The starting design was a nanobody that sat against the prolyl-tRNA editing protein ProX from Bacillota, with CDR3 supplying most of the interface. All structures were predicted, and the effect of each change on binding was likewise computed rather than measured.

Target sequence: MLSKQDIYDLLDKHGIIYAPYAHSAVYTMEEMDALPIPHKELVVKNLFLRDDRKKVYYLVTLPGHKTVSFKMLANRIPSRPLSFASEEKLQELLMLQKGHVTPFGLLNDARQTVVMVFDKSLQGQRVGIHPLENNATVFLALDDLITLLEEHGNPVILCNLDVPLL

Starting nanobody: QLQLVESGGGLVQAGGSMRLSCAASGSISNFWMGWHRQAPGKQRELVAAILGGETDYDDSVKGRFTISRDNTKNTVYLQMNSLKVEDTAVYYCARFDEIFSEFDYWGQGTQVTVSS

In silico complex, binder last:
């Protein structure tokens, strides 16, 4: 099982610039908001979803101020109809404990089957994500994160997740 | 510290209907809210979830259960129709935290018992 230090070693090995911040373990958005760390507006949301046949699994990452429509997301990927995936599948496919969902979890996907979906507005931006452990937050360029995930072998999709106001 | 309080459970005969309520101590309008259930000897399972106009249902309850919300009352509802004995469980309301991709605040639960 990969650790926080394994993530830092991987980033260093690739020459990726990142800003790590150690902190107390956090379990809720309110605890995260109370941390005395900079750049909290860059911290992203994650959803672990599956199609209606339970065949294809998606990790969806979006800015903290956005919400996602499963119907619109399914149109835009495209995919079959989407639902929440189970905690059992999260542990089976990504070896993640509940409360530790992060794009870095795809590095545990030995079969490279989970599809990474990033909101297109994150392109060219830095993002704040947990390095597999909820006692740190790492800020890095999304493009560098995508490079790592594609080198691991997972499919990566950039998709407009905006929900129309009409 | 968000608090969730379920109500409306009880005993009902198969084929009957029941409505559960979940009152929140603070705003829930920007969060996925879910109803879970745990039957004796089974793992807790997500039954229905709602955010705004979006809903997600477990296959076992589609067409029979409806999740809804009233943001002015900070309340989430589960309307349960055509109840079956296998719907017997403790029903929990919970809030989904999208940063951690996990339900973080839970109610105490309300018992639903469906008799044949």
């Amino acid at each position: 099982m990969l650790s926080k230090q394994d993530i830092y070693d991987l980033l260093d090995k690739h020459g990726i610039i990142y800003a790590p911040y150690a902190h107390s373990a956090v379990y809720t958005m309110e605890e995260m908001d109370a941390l005395p760390i900079p750049h909290k507006e860059l911290v992203v949301k994650n959803l672990f979803l599956r199609d209606d046949r339970k065949k294809v699994y998606y990790l969806v990452t979006l800015p903290g101020h956005k919400t996602v429509s499963f119907k619109m997301l399914a149109n835009r990927i495209p995919s079959r109809p989407l639902s929440f995936a189970s905690e059992e599948k999260l542990q089976e496919l990504l070896m993640l404990q509940k409360g530790h969902v992060t794009p870095f979890g795809l590095l545990n996907d030995a079969r490279q089957t989970v599809v990474m979906v990033f909101d297109k507005s994150l392109q060219g931006q830095r993002v704040g994500i947990h390095p597999l452990e909820n006692n740190a937050t790492v800020f890095l360029a999304l493009d560098d994160l995508i490079t790592l995930l594609e080198e691991h072998g997972n499919p990566v999709i950039l998709c407009n997740l905006d929900v129309p106001l009409l | 510290q968000l608090q969730l309080v379920e109500s409306g459970g009880g005993l009902v005969q198969a084929g009957g209907s029941m409505r559960l309520s979940c009152a929140a101590s603070g705003s829930i309008s920007n969060f996925w809210m879910g109803w879970h259930r745990q039957a004796p000897g089974k793992q807790r399972e997500l039954v229905a979830a709602i955010l705004g106009g979006e809903t997600d249902y477990d296959d076992s309850v589609k067409g029979r259960f409806t999740i809804s919300r009233d943001n002015t009352k900070n309340t989430v509802y589960l309307q349960m129709n055509s109840l079956k004995v296998e719907d017997t469980a403790v029903y929990y309301c919970a809030r989904f935290d999208e940063i951690f991709s996990e339900f973080d605040y839970w109610g105490q639960g309300t018992q639903v018992t469906v008799s044949s």

Residues are numbered sequentially along each chain, not by an antibody scheme. The binder's CDR3 lay across the target's Val26 to Glu30 stretch, its strand from Lys45 to Leu47 and its loop around Gly99. Binder Arg95 formed a salt bridge with target Glu30, and binder Glu98 formed another with target Lys45. Nearby, the binder's Trp32, Leu46, Ala49 and Phe96 gathered around target Phe84, while its CDR2 residues Glu54 and Asp56 hydrogen-bonded to target Ser69 and Ser83, respectively. Each trial was compared with the best design so far, called the reference.

The first trial, Y105H, ranked about level with the starting design, which remained the reference. This CDR3 tyrosine had rested against target Thr28, whereas histidine only grazed target Glu30. Elsewhere, binder Glu54 gained contacts with target Phe70 and Lys71, and binder Glu98 lost its contact with target Leu47. The tyrosine's packing seemed to contribute little in this setting.

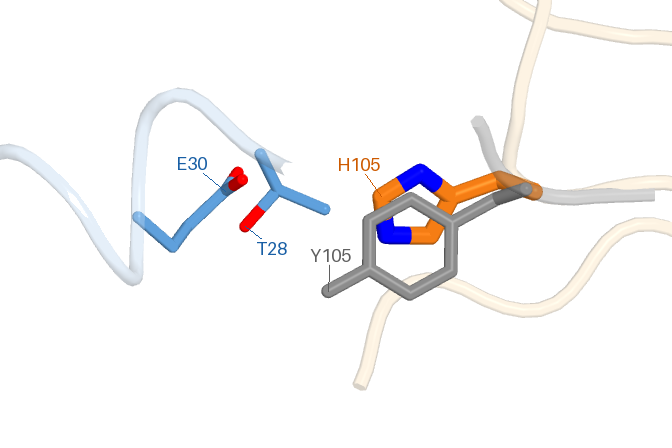
Y105H is shown near target Thr28 and Glu30, with the old side chain in gray, the new one in orange and target residues in blue. The close-ups each come from a single predicted structure, whose polar contacts are dashed; the description keeps to bonds found in a majority of the models.

F103W ranked higher and became the reference. Phenylalanine at this CDR3 position had made no consistent contact with the target, and tryptophan merely brushed target Glu87. The larger ring may have helped support the loop, but the contacts did not explain the gain.

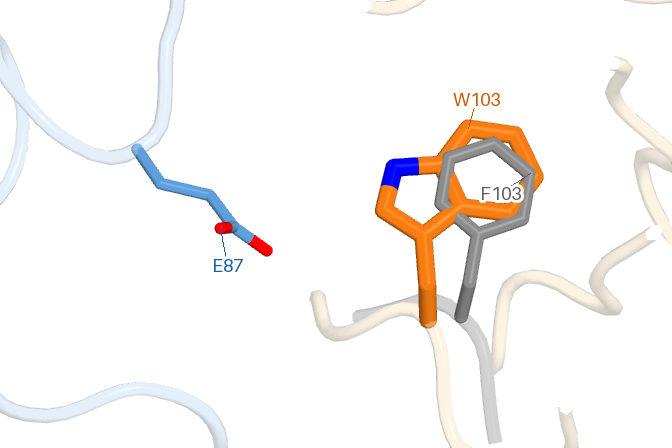
F103W is shown with target Glu87.

I99W was inferior by the score and was dropped. The CDR3 isoleucine had fitted against target Met29, Val43 and Lys45. Tryptophan kept those neighbours and also reached target Gly64, while binder Glu98 regained a salt bridge to target Lys45 that the reference lacked. The added contacts brought no benefit, possibly because a broad, rigid ring suited this spot less well than a compact aliphatic group.

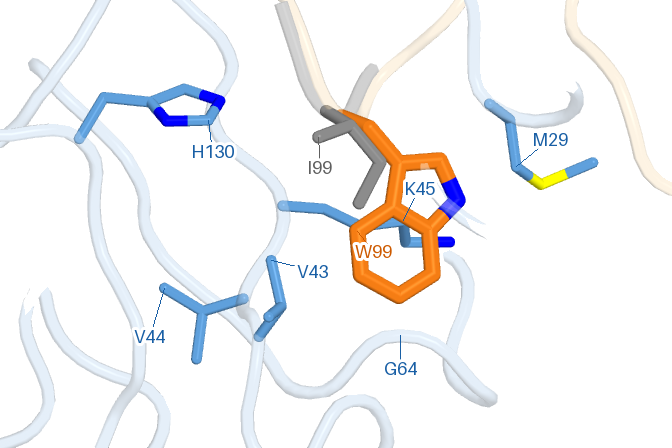
I99W is shown among target Met29, Val43, Lys45 and Gly64.

With F96P, the design ranked far lower than the reference. Phe96 in CDR3 had lain against target Leu47 and Phe84, but the proline variant could not be placed reliably on the target, so its contacts were unknown. Proline removes the aromatic ring and constrains the backbone, and either effect could have been responsible.

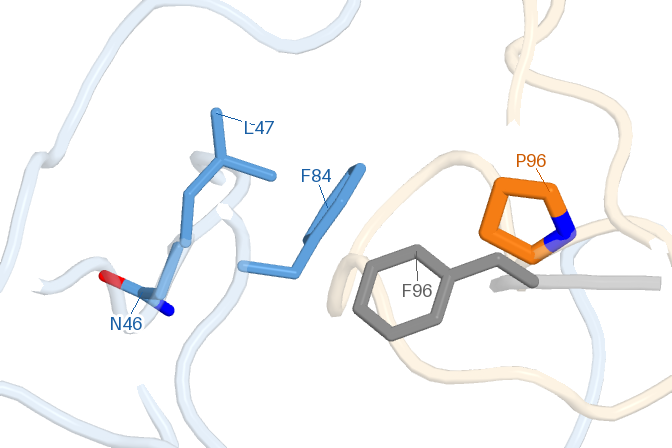
F96P is shown with target Asn46, Leu47 and Phe84.

E102S proved superior by the score and was carried forward with F103W. The CDR3 glutamate had touched target Lys98 and Gly99 and hydrogen-bonded to the latter's backbone, whereas serine kept only the lysine contact. However, binder Phe100 now made a backbone hydrogen bond with target Gly99, and the salt bridge from binder Glu98 to target Lys45 returned. Removing a charge from this acidic loop may have let the neighbouring residues settle more favorably.

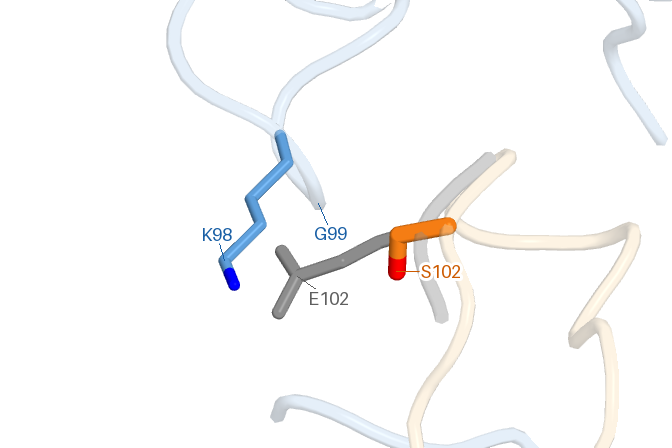
E102S is shown beside target Lys98 and Gly99.

The next trial, F96S, ranked far lower. Serine made no lasting contact where phenylalanine had met target Leu47 and Phe84, and binder Ile99 also came away from target Val43. Since serine lacks proline's backbone constraint, the two results together pointed to lost hydrophobic packing as a major cost.

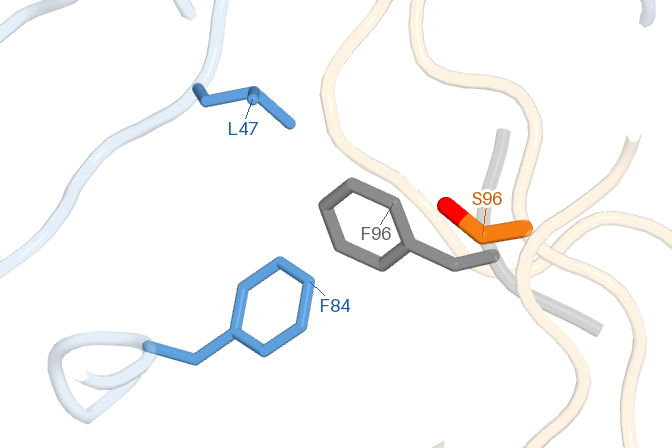
F96S is shown with target Leu47 and Phe84.

F100L left the ranking essentially unchanged and was not adopted. The CDR3 phenylalanine had touched target Val26, Tyr27, Thr28, Met32, Gly99 and His130. Leucine retained only the Val26 to Thr28 stretch and gave up the backbone bond to Gly99. Binder Asp97 also lost contact with target Thr28 and moved away from the like charge of target Glu30. That relief may have offset the losses, or the ring's extra reach may have mattered little.

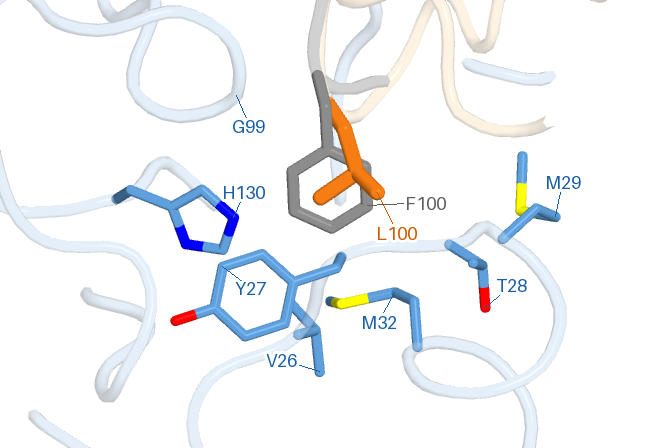
F100L is shown among target Val26, Tyr27, Thr28, Met32, Gly99 and His130.

D104V ranked higher, joining F103W and E102S in the reference. The CDR3 aspartate had leaned on target Thr28 while holding its negative charge near target Glu30. Valine preserved the threonine contact without the charge, and binder Tyr105 now touched and hydrogen-bonded to that glutamate. Reduced repulsion and the new bond plausibly outweighed the loss of the backbone bond between binder Phe100 and target Gly99.

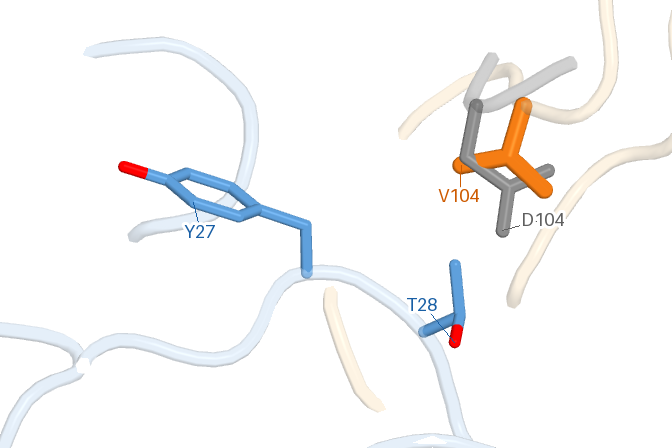
D104V is shown beside target Tyr27 and Thr28.

S101M ranked lower than this new reference. The CDR3 serine had sat against target Asn46 and Val101, hydrogen-bonding to the Asn46 backbone. Methionine kept both neighbours and extended to target Leu47, Phe48 and Leu59, but the hydrogen bond disappeared, as did the contact between binder Ile99 and target Lys45. A small hydroxyl group that satisfied the strand's backbone appeared more useful than extra hydrophobic surface.

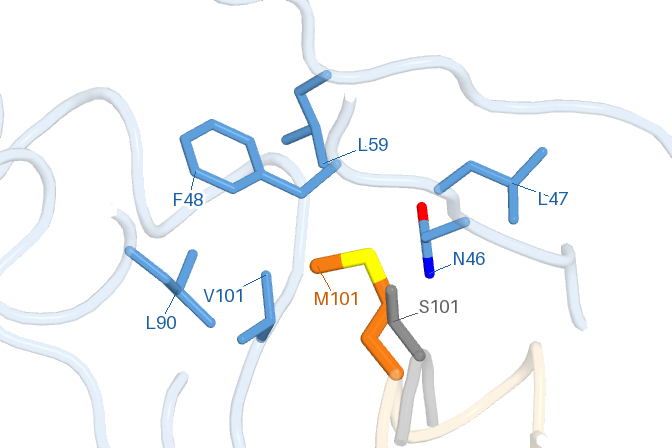
S101M is shown among target Asn46, Leu47, Phe48, Leu59 and Val101.

F96L came out roughly even by the score, so phenylalanine stayed. Leucine still met target Phe84, although it no longer reached target Leu47, and binder Ile99 lost touch with target Lys45. Set beside the proline and serine trials, this suggested that the position needed a sizeable hydrophobic side chain, which did not have to be aromatic.

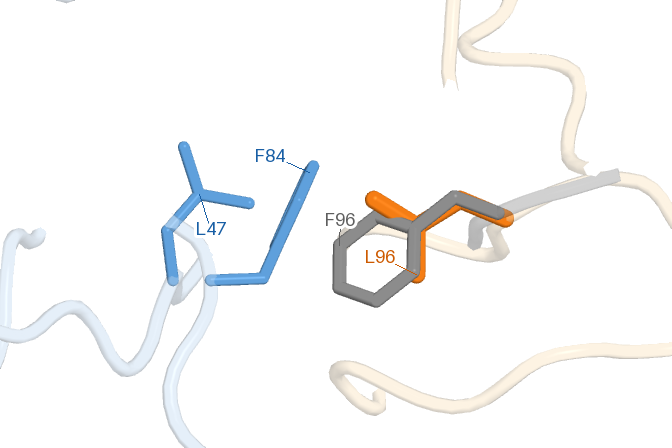
F96L is shown with target Leu47 and Phe84.

D97E was inferior by the score. Aspartate in CDR3 had contacted target Thr28 and Met29 and hydrogen-bonded to the Met29 backbone. Glutamate kept the bond and the threonine contact but lost the packing against Met29, and its charge remained near target Glu30. Along the loop, new hydrogen bonds formed to target Asn46 and Phe48, while binder Ile99, Phe100 and Tyr105 each lost some packing. The extra methylene may have shifted a closely fitted loop.

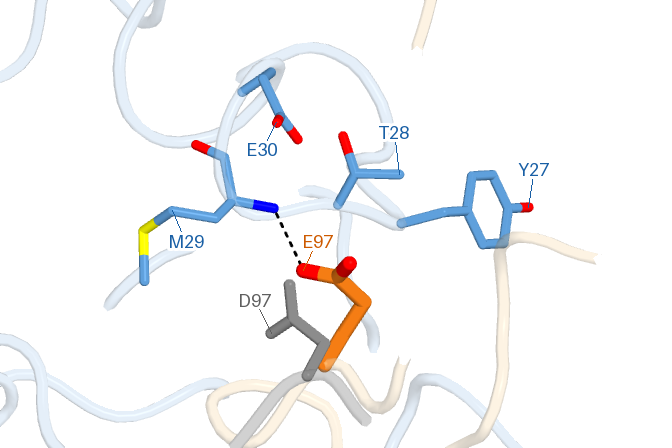
D97E is shown beside target Tyr27, Thr28, Met29 and Glu30.

S102Y ranked about the same as the reference, which kept its serine. Where serine had touched only target Lys98, tyrosine also reached target Gly99 and hydrogen-bonded to the backbone of target Tyr27. Binder Phe100 picked up target Asn134, but binder Val104 and Tyr105 both left target Thr28. The gains and losses may have cancelled.

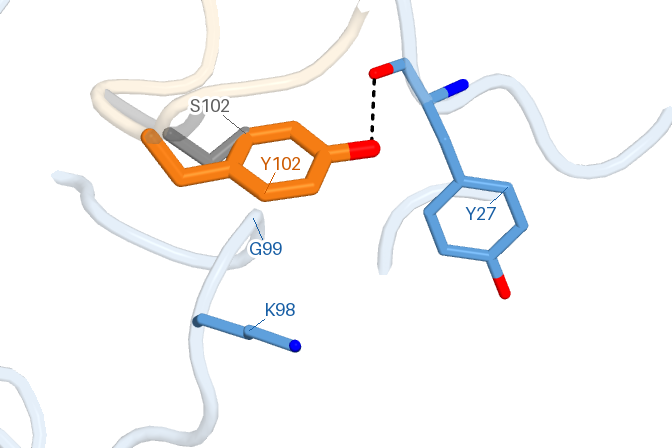
S102Y is shown with target Tyr27, Lys98 and Gly99.

E54T, a change in CDR2, ranked lower. Glutamate had lain against target Ser69 and Phe70, hydrogen-bonding to Ser69 and to the backbone of Phe70 and Lys71. Threonine only skimmed this patch, probably being too short to replace the carboxylate's bonds. Binder Asp56 gained a contact with target Phe70, while binder Ile99 lost its contact with target Lys45.

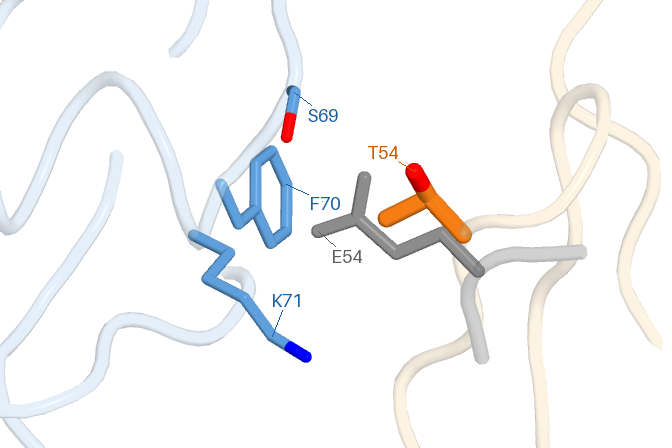
E54T is shown beside target Ser69, Phe70 and Lys71.

R95Y was far inferior by the score. The CDR3 arginine's salt bridge to target Glu30 vanished, and tyrosine made only glancing contact with target Met29. Binder Phe31 and Tyr105 also lost their packing against target Met29 and Glu30, respectively. The positive charge likely anchored this region, where binder Asp97 otherwise faced an acid of the target.

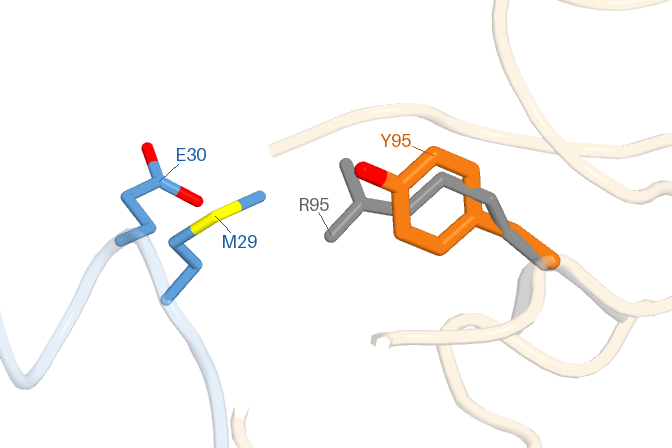
R95Y is shown with target Met29 and Glu30.

S102N made no appreciable difference to the ranking and was not kept. Asparagine retained serine's contact with target Lys98 and added target Gly99. With serine, tyrosine and asparagine all faring alike, the earlier gain at this position seemed to reflect removal of the glutamate more than any particular side-chain size.

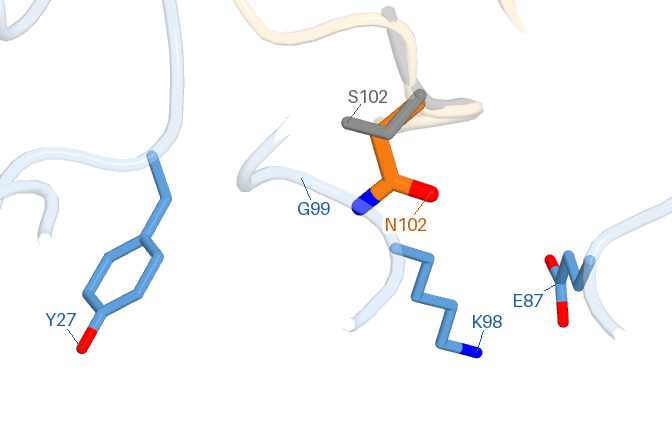
S102N is shown among target Tyr27, Glu87, Lys98 and Gly99.

The best design overall was E102S+F103W+D104V. It ranked far higher than the start and had a confidently predicted interface, in which binder Trp103 now rested against target Phe84.

Final nanobody: QLQLVESGGGLVQAGGSMRLSCAASGSISNFWMGWHRQAPGKQRELVAAILGGETDYDDSVKGRFTISRDNTKNTVYLQMNSLKVEDTAVYYCARFDEIFSSWVYWGQGTQVTVSS

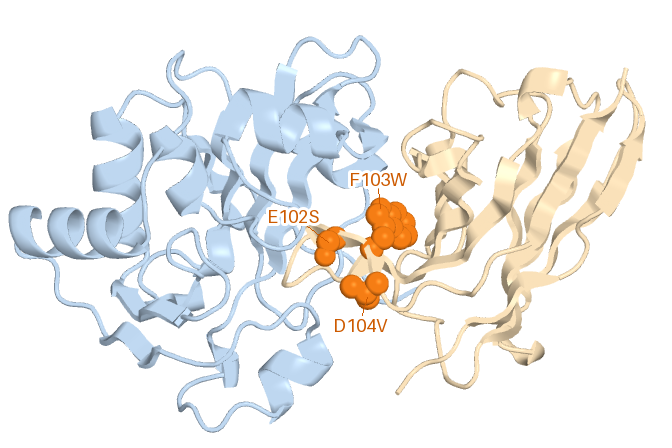
The whole final complex is shown with the target in pale blue, the binder in pale orange and the side chains of E102S+F103W+D104V as orange spheres.

Taken together, the predictions favored a binder that covered target Phe84 with hydrophobic side chains and met target Glu30 with a positive charge. Among the binder positions tested, these demands fell most heavily on 96, which needed a residue such as phenylalanine or leucine, and on Arg95. The predictions also favored polar groups of the right length for the target's backbone, supplied by binder Glu54, Asp97 and Ser101, along with the compact Ile99.

On the binder's remaining CDR3 positions, the preference was for a neutral residue at 102, tryptophan at 103 and valine at 104. Position 100 tolerated leucine, and 105 tolerated histidine in the starting design. The things to avoid were acids at 102 and 104, serine or proline at 96, loss of the charge at 95, a shortened side chain at 54, and added bulk at 97, 99 or 101, even where that bulk touched more of the target.